A surface rich in carboxylates poses an awkward chemical problem: those groups are well solvated, and a binder that covers them has to replace the water it displaces. The target here, a bacterial BrnT family toxin, presented such a surface, with glutamates and an aspartate spread among helices, strands and loops and interspersed with a few aliphatic side chains. The binder was a nanobody, numbered sequentially here rather than by an antibody scheme. Every structure and binding outcome below was computed, and none was measured.

Target sequence: MLIERLIWDTWNRDHIAQHDVTPEEVEQVISNEYVFFPSYKGRVVVIGLTDTGRALHITLATHGVETYYVVTARVADRKERAYYQKYKDEQQEVSV

Starting nanobody: QVQLVESGGGLVQAGGSLRLSCAASGSISKPILMGWYRQAPGKQREVVATSSRGGRTNYADSVKGRFTISRDNDKNTVDLQMNNLKPEDTADYYCRAYAEDSSGQYRSYWGQGTQVTVSS

Predicted structure:
């Protein structure tokens, strides 16, 4: 999955701030290695790490070709972090 | 207005080395990501190497161990040291900077490209 652009507005910036997440942290996750999967109502979930190693769970809505609106973002829970780690292990297994 | 200027491309024999350089001109916030991408004729553009503002690097499998990305956050420059070049490395190489603009939106800025040709 390729994400070329995230759409930000005042609403979603304020919304994720309630979860102590900044737009920069979301952009860091998207700019690094992440896992993704489809979610309810055609949304996409992304799980990945910020530059400081903070694991985020990000919900995106399609907004055009390779363009997504940030619906919400929060710290990933233990199960979600485990899913991210499984993906990384599978990538290393393929590379070996 | 932001411009990315690549340099260092050229013709080199297989096994040789080249160093690509990219400098951002104009007013640009510290990019979250800077990197090098390449496109060979008839193929899609692919990532070669990236460097985050925090120093995290990522490489395409085909270049690991041969290419080294380095970044200067103060100068907004990114270099790619390419060693042990192979004919399959022949492509147009593009610099990318991903940064927040004055409106609070994040944008990709692309260079015009520099050709690398590796002869056997």
């Amino acid at each position: 999955m390729l994400i070329e652009r995230l759409i930000w507005d005042t609403w979603n910036r304020d919304h994720i701030a309630q979860h102590d997440v900044t737009p920069e942290e979301v952009e860091q996750v998207i700019s690094n290695e992440y896992v993704f999967f489809p979610s309810y109502k055609g949304r996409v979930v992304v799980i990945g790490l910020t530059d400081t190693g903070r694991a985020l769970h990000i919900t995106l809505a399609t907004h055009g070709v390779e363009t997504y609106y940030v619906v919400t973002a929060r710290v990933a829970d233990r199960k979600e972090r485990a899913y991210y780690q499984k993906y990384k292990d599978e990538q290393q297994e393929v590379s070996v | 207005q932001v411009q990315l200027v690549e340099s260092g491309g050229g013709l080199v024999q297989a096994g040789g080395s080249l160093r690509l350089s990219c400098a951002a001109s104009g007013s640009i916030s510290k990019p979250i990501l800077m990197g090098w991408y390449r496109q060979a004729p008839g193929k899609q553009r692919e990532v070669v190497a990236t460097s985050s503002r925090g120093g995290r690097t990522n490489y395409a499998d085909s270049v690991k161990g041969r290419f080294t990305i380095s970044r200067d956050n103060d100068k907004n420059t990114v270099d790619l040291q390419m060693n042990n070049l192979k004919p399959e490395d022949t492509a147009d190489y593009y610099c990318r900077a991903y940064a927040e603009d004055s409106s609070g939106q994040y944008r990709s800025y692309w260079g015009q490209g520099t050709q690398v040709t590796v002869s056997s």

In the starting model, I32 and L33 of the binder's CDR1 rested against the target helix bearing E24, E27 and S31. CDR2 reached the target's E24 and D51, while CDR3 met its E27, W8 and R13.

In the first step, the R53→N substitution in CDR2 was predicted to be neutral with respect to affinity. The arginine had formed a salt bridge with the target's E24, whereas asparagine only grazed E24 and D51. That ion pair apparently contributed little on balance, as often happens with exposed charges. The starting sequence remained the working design.

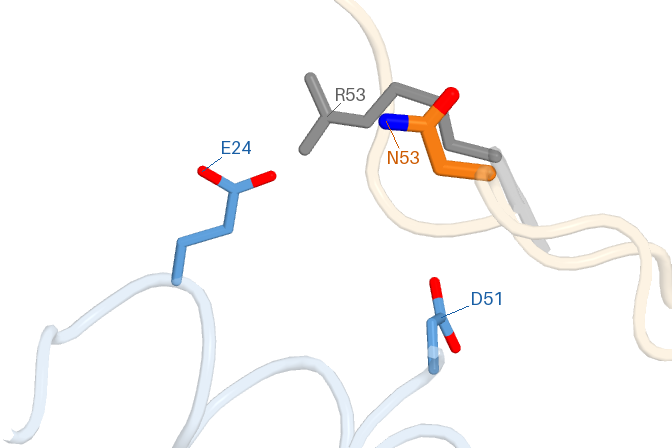
R53→N near the target's E24 and D51, with the old side chain in gray, the new one in orange and target residues in blue. Only one of the repeated predictions is pictured each time, with dashes for its possible hydrogen bonds; some don't hold up in repeat predictions, and the text doesn't count them.

Applied to the working design, Q105→W disfavored predicted binding. This CDR3 glutamine had hydrogen-bonded to the backbone of the target's W8, and with tryptophan the complex could not be placed reliably. A rigid indole may have been a poor substitute for a flexible amide, and it was not kept.

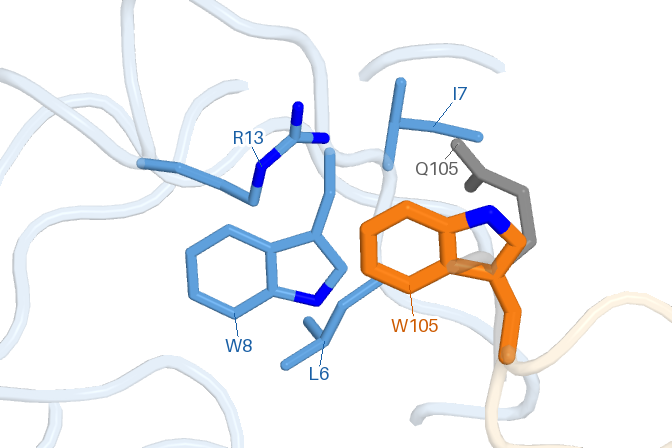
Q105→W beside the target's L6, I7, W8 and R13.

For Y98→H + Y106→S, both in CDR3, the computed verdict was worse binding. The two tyrosines had lain against the target's E27, with Y98 also hydrogen-bonding to it. The variant gave no dependable pose and was dropped. Smaller side chains plausibly left the glutamate poorly covered, though the blame could not be divided between them.

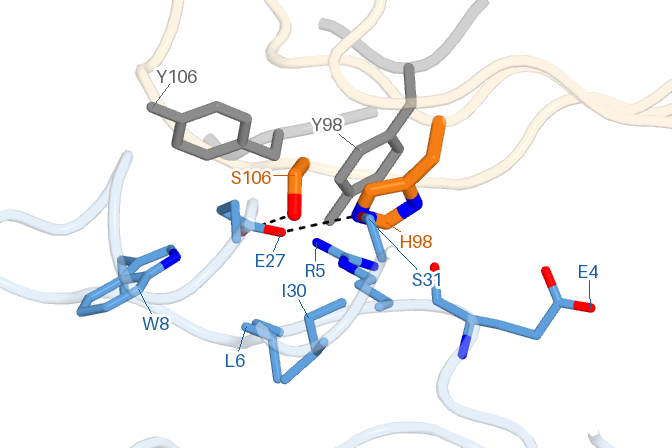
Y98→H + Y106→S with the target's E4, R5, L6, W8, E27, I30 and S31.

The Q105→L + Y106→K substitutions sharply reduced predicted affinity. Leucine could not reproduce the glutamine's hydrogen bond to the target's W8 backbone, and lysine lacked the ring that had rested on E27. A positive charge near that glutamate did not rescue the pair, which docked uncertainly and was discarded.

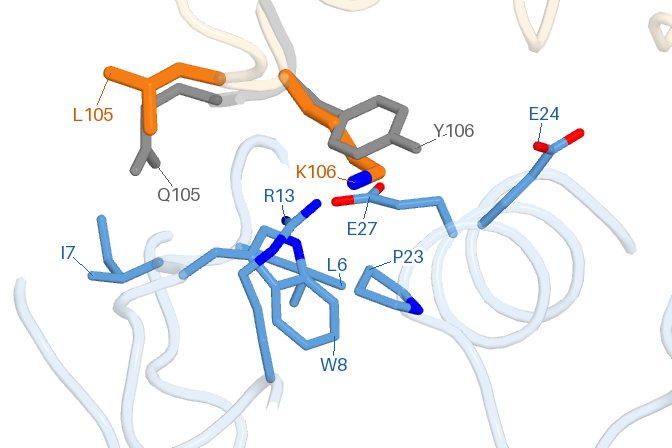
Q105→L + Y106→K laid onto the earlier design's pose, near the target's W8, R13, E24 and E27.

Introduced into the working design, R53→D was predicted to disfavor binding. The salt bridge to the target's E24 was given up, and no convincing pose emerged. Since the similarly sized asparagine had been tolerated, the likely problem was a negative charge close to the target's E24 and D51. Arginine stayed.

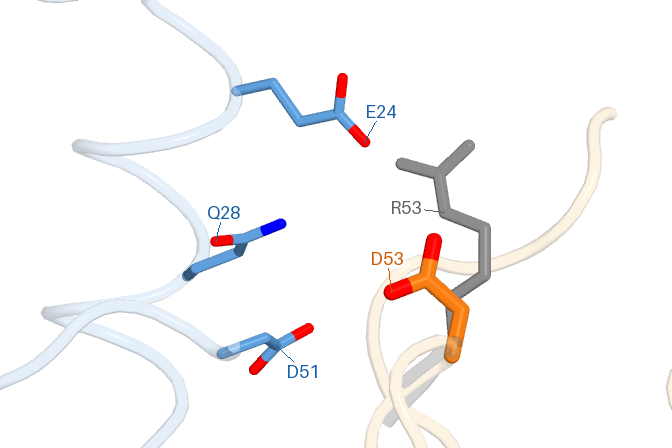
R53→D among the target's E24, Q28 and D51.

With G104→L in CDR3, predicted binding held steady. Glycine had hydrogen-bonded to the target's R13 through its main chain, and leucine did the same, as one would expect of a contact that needs no side chain. The binder's R56 also gained a salt bridge to the target's D51, without any net benefit, so the working design stood.

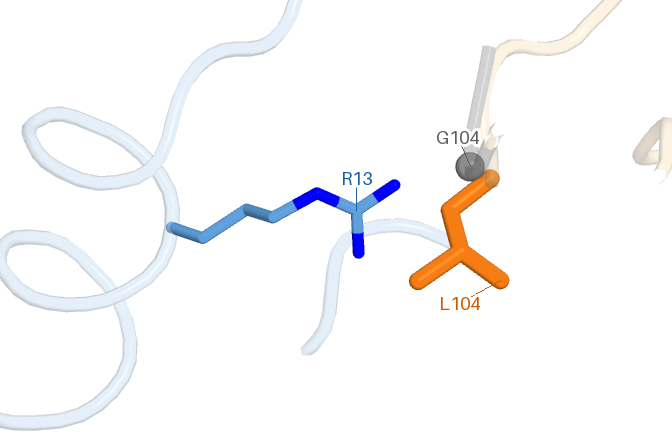
G104→L next to the target's R13.

The R56→Y + S108→W substitutions lowered predicted affinity. R56, in CDR2, had only brushed the target's N32, L49 and T50, and S108, in CDR3, had no consistent partner. With two large aromatics in their place, the pose became unreliable and the pair was rejected. The sparse original contacts did not explain why.

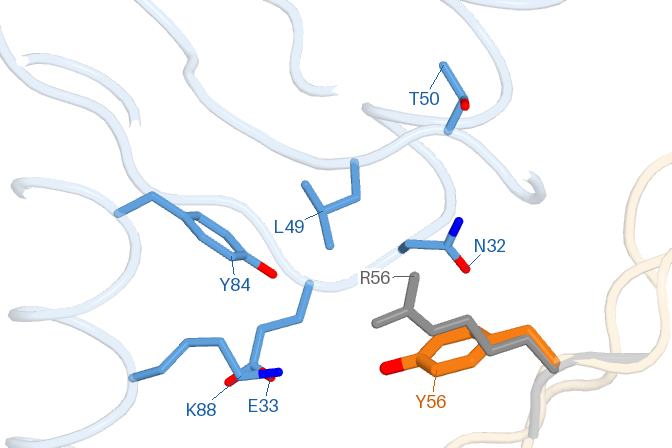
R56→Y laid onto the earlier design's pose, near the target's N32, E33, L49 and T50.

Applied to the working design, S52→P strongly favored predicted binding. This CDR2 serine had skimmed the target's N32 and D51; proline sat against S31 and N32, and the whole pose shifted. The binder's I32 now reached the target's S31, its Y98 met I30, and its R96 hydrogen-bonded to the backbone of I3. Hydrogen bonds from G54 to the target's D51 and from Q105 to its W8 were lost. Proline supplies a compact nonpolar ring and restrains the backbone, either of which could have encouraged the new fit. This became the working design.

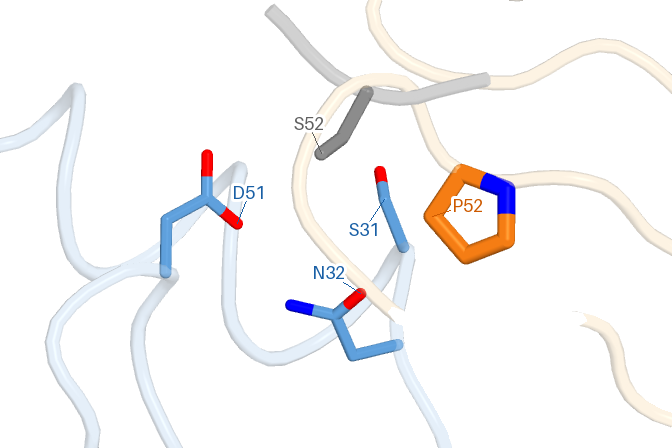
S52→P beside the target's S31, N32 and D51.

The computed verdict on L33→F + G54→S was much worse binding. The CDR1 leucine had been in contact with the target's S31, and the CDR2 glycine lay at the edge of D51. Both replacements added bulk, and the model no longer settled on a pose. Phenylalanine might have crowded the helix, but this step could not separate the two mutations, and neither was retained.

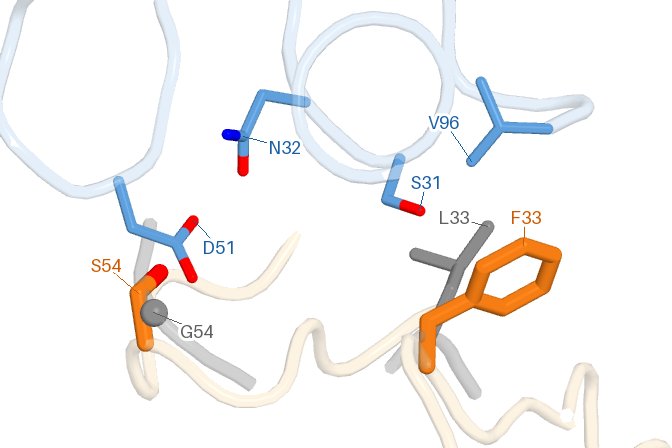
L33→F + G54→S with the target's S31, N32, D51 and V96.

The G54→E + R107→D substitutions greatly reduced predicted affinity. The binder's G54 had only lightly touched the target's D51, and R107, in CDR3, its E4 and R5. The variant had no trustworthy pose and was set aside. Each mutation put a carboxylate near an acidic target residue, making repulsion a reasonable suspicion.

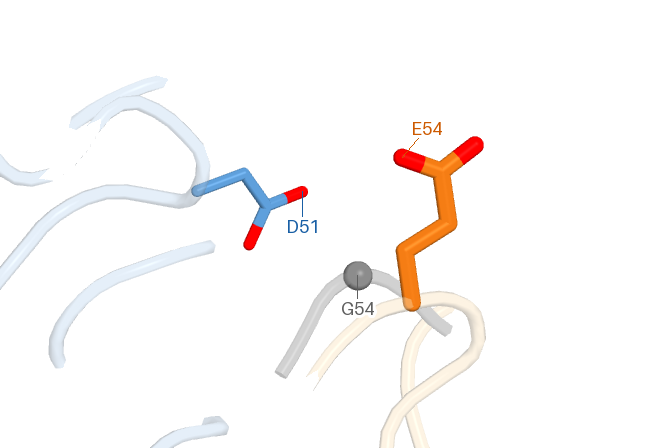
G54→E laid onto the earlier design's pose, next to the target's D51.

On its own in the working design, L33→I strongly disfavored predicted binding. Leucine had fitted against the target's S31, yet its isomer yielded no reliable complex. Size and hydrophobicity were essentially unchanged, which pointed to shape: branching at the beta carbon may have disturbed either that contact or the nanobody's own packing. Leucine was kept.

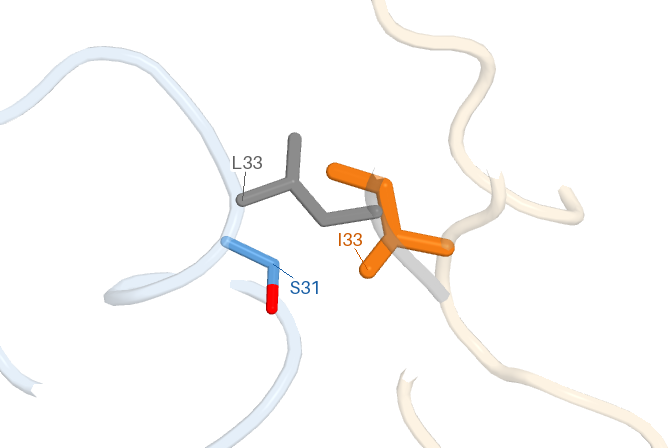
L33→I opposite the target's S31.

For G55→H + R107→Q, predicted binding came out much worse. Locally the CDR2 histidine looked attractive, turning glycine's glancing contact into hydrogen bonds with the target's N32 and D51 and packing against N32. The binder's R53 also gained a salt bridge to D51. However, Q107 lost the arginine's light touch on the target's E4 and R5, Y106 lost its hydrogen bond and packing with the target's E24, and framework W110 came away from L2. The gains in CDR2 seemed to be outweighed by losses across the interface, and the pair was dropped.

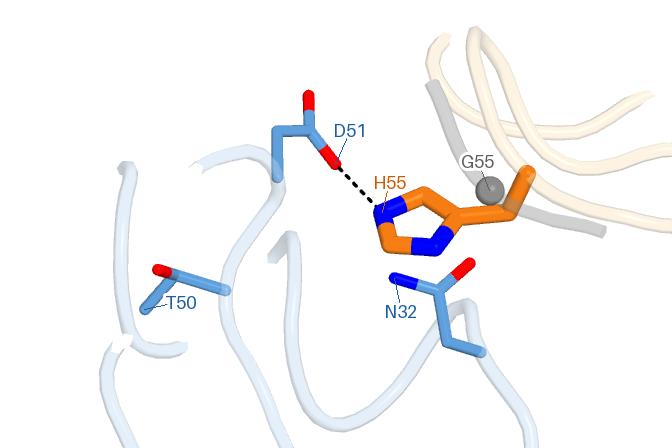
G55→H with the target's N32, T50 and D51.

The R53→S + G54→S substitutions enhanced predicted affinity. Position 53 exchanged its salt bridge with the target's E24 for a hydrogen bond to D51. S54, where glycine had made little contact, hydrogen-bonded to the target's N32 and nestled against D51, and the binder's R56 gained a hydrogen bond to the T50 backbone. Short hydroxyl side chains appeared well matched to this polar loop, although neither was tested alone. The result also cast suspicion on phenylalanine in the earlier L33→F + G54→S pair. Both serines joined P52 in the working design.

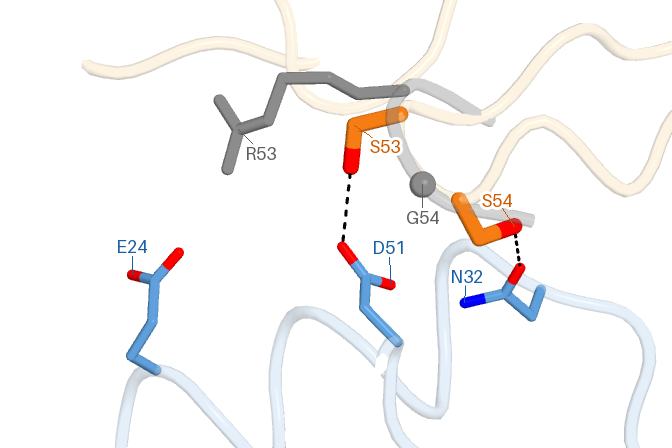
R53→S + G54→S near the target's E24, N32 and D51.

Applied to this working design, S54→G + Y106→W heavily disfavored predicted binding. Glycine removed the serine's contacts with the target's N32 and D51. Tryptophan replaced a tyrosine that had hydrogen-bonded to the target's E24 and lain across E24 and E27, keeping aromatic character but losing the hydroxyl. With both sites altered, the pose was uncertain and either change could have been responsible. Neither was carried forward.

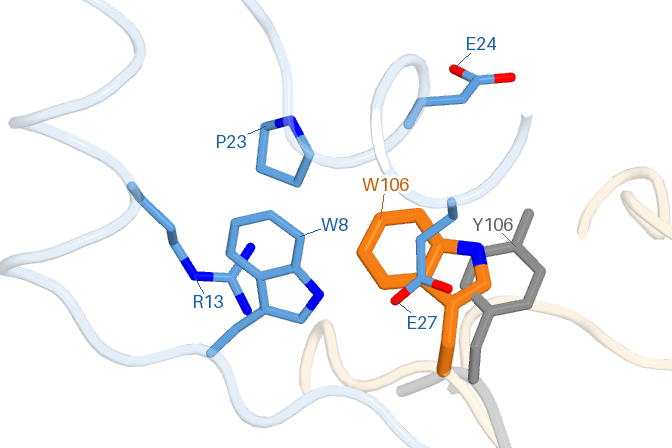
Y106→W among the target's W8, R13, P23, E24 and E27.

The computed verdict on P52→G + R107→K was far weaker binding, and the variant was rejected. Glycine removed the ring resting on the target's N32 and would have freed the CDR2 backbone. Lysine preserved the positive charge that R107 had held close to the target's R5. No well-defined complex resulted. Given what proline had achieved alone, its loss was the likelier cause, though lysine could not be cleared.

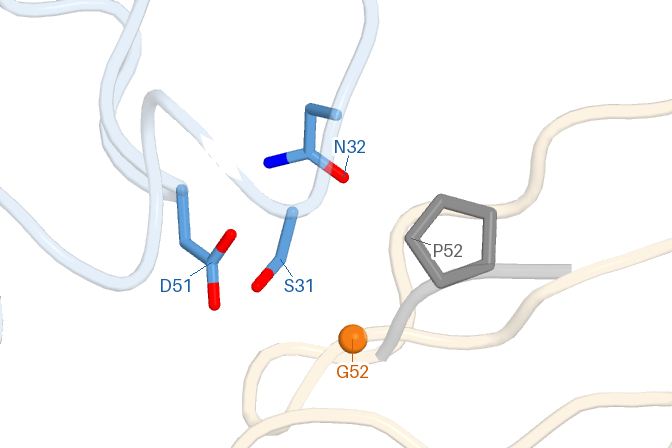
P52→G beside the target's S31, N32 and D51.

The S54→Y + R56→Q substitutions markedly reduced predicted affinity. Tyrosine reached further than serine, hydrogen-bonding to the backbone of the target's Q28 and L49 and touching Q28, N32, T50 and D51. Glutamine, though, gave up the arginine's hydrogen bonds to the T50 and D51 backbone and merely grazed N32. The binder also lost the contacts of its I32 with the target's E27, its S53 with D51, and its N58 with E33. One well-connected side chain apparently could not make up for disengaged neighbors, and the working design was unchanged.

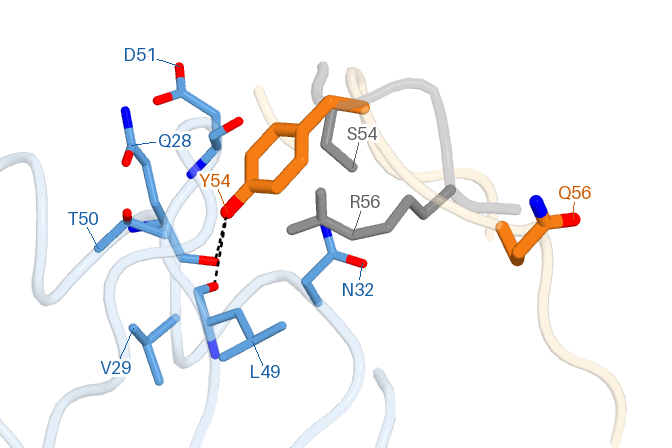
S54→Y + R56→Q with the target's Q28, V29, N32, L49, T50 and D51.

Introduced together, I32→L + E100→K favored predicted binding. In CDR1, leucine kept isoleucine's contacts with the target's E27 and Q28 but not with S31. In CDR3, E100 had begun the run paired with the target's R13 but by now had no stable partner, and lysine just reached E24. These contacts hardly explained the gain. Reversing a negative charge near an acidic helix may have helped, but neither mutation was isolated. Both entered the working design.

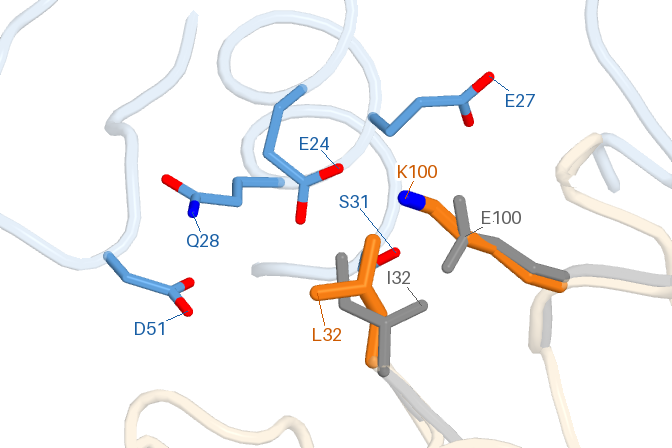
I32→L + E100→K near the target's E24, E27, Q28, S31 and D51.

With R56→S + Y98→K, predicted binding worsened greatly. Serine lost the arginine's hydrogen bonds to the target's N32 and T50 backbone. Lysine formed a salt bridge with the target's E27 and a hydrogen bond to S31, but gave up the tyrosine's packing against E27 and I30. Further along the binder, S108 lost its backbone hydrogen bond and packing with the target's E4, and W110 left L2. The new ion pair did not appear to repay these losses, and the pair was discarded.

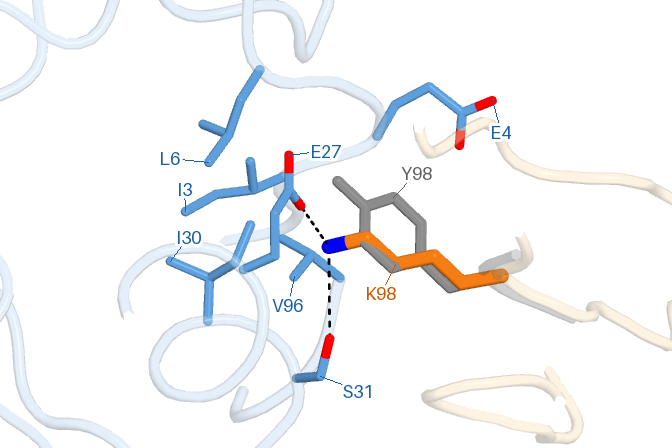
Y98→K with the target's I3, E4, L6, E27, I30, S31 and V96.

The best design overall therefore carried I32→L + S52→P + R53→S + G54→S + E100→K. It was predicted to bind far better than the starting nanobody, with a confidently modelled interface.

Final nanobody: QVQLVESGGGLVQAGGSLRLSCAASGSISKPLLMGWYRQAPGKQREVVATSPSSGRTNYADSVKGRFTISRDNDKNTVDLQMNNLKPEDTADYYCRAYAKDSSGQYRSYWGQGTQVTVSS

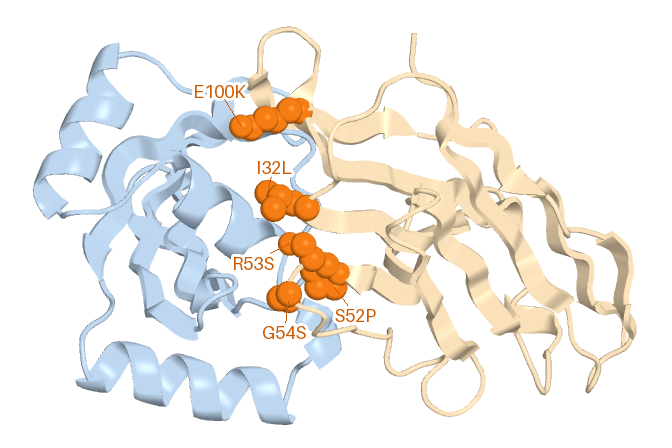
The whole final complex, with the target in pale blue, the binder in pale orange and side chains that differ from the start as orange spheres.

Taken together, the predictions favored a binder that engaged three neighboring parts of this toxin. At the target's N32, T50 and D51, they favored a compact CDR2: proline at 52, the only mutation to help on its own, small hydroxyl side chains at 53 and 54, and arginine at 56 donating hydrogen bonds. Along the target helix from E24 to S31, they favored leucines at binder positions 32 and 33 and tyrosines at 98 and 106, whose rings could cover the aliphatic stems of the glutamates while offering hydroxyls to their tips. Near the target's N terminus, the final model had the binder's R96 bonded to the I3 backbone, S108 and W110 holding E4, and Y37 and W110 against L2.

The predictions argued against adding carboxylates near the target's acidic residues and against beta branching at binder position 33. Variants replacing R56, Y98, Y106 or R107 all fared worse, though always with a second mutation present. Above all, the models gave little reward for a new salt bridge or a bulky, well-connected side chain when contacts elsewhere on the interface were lost with it.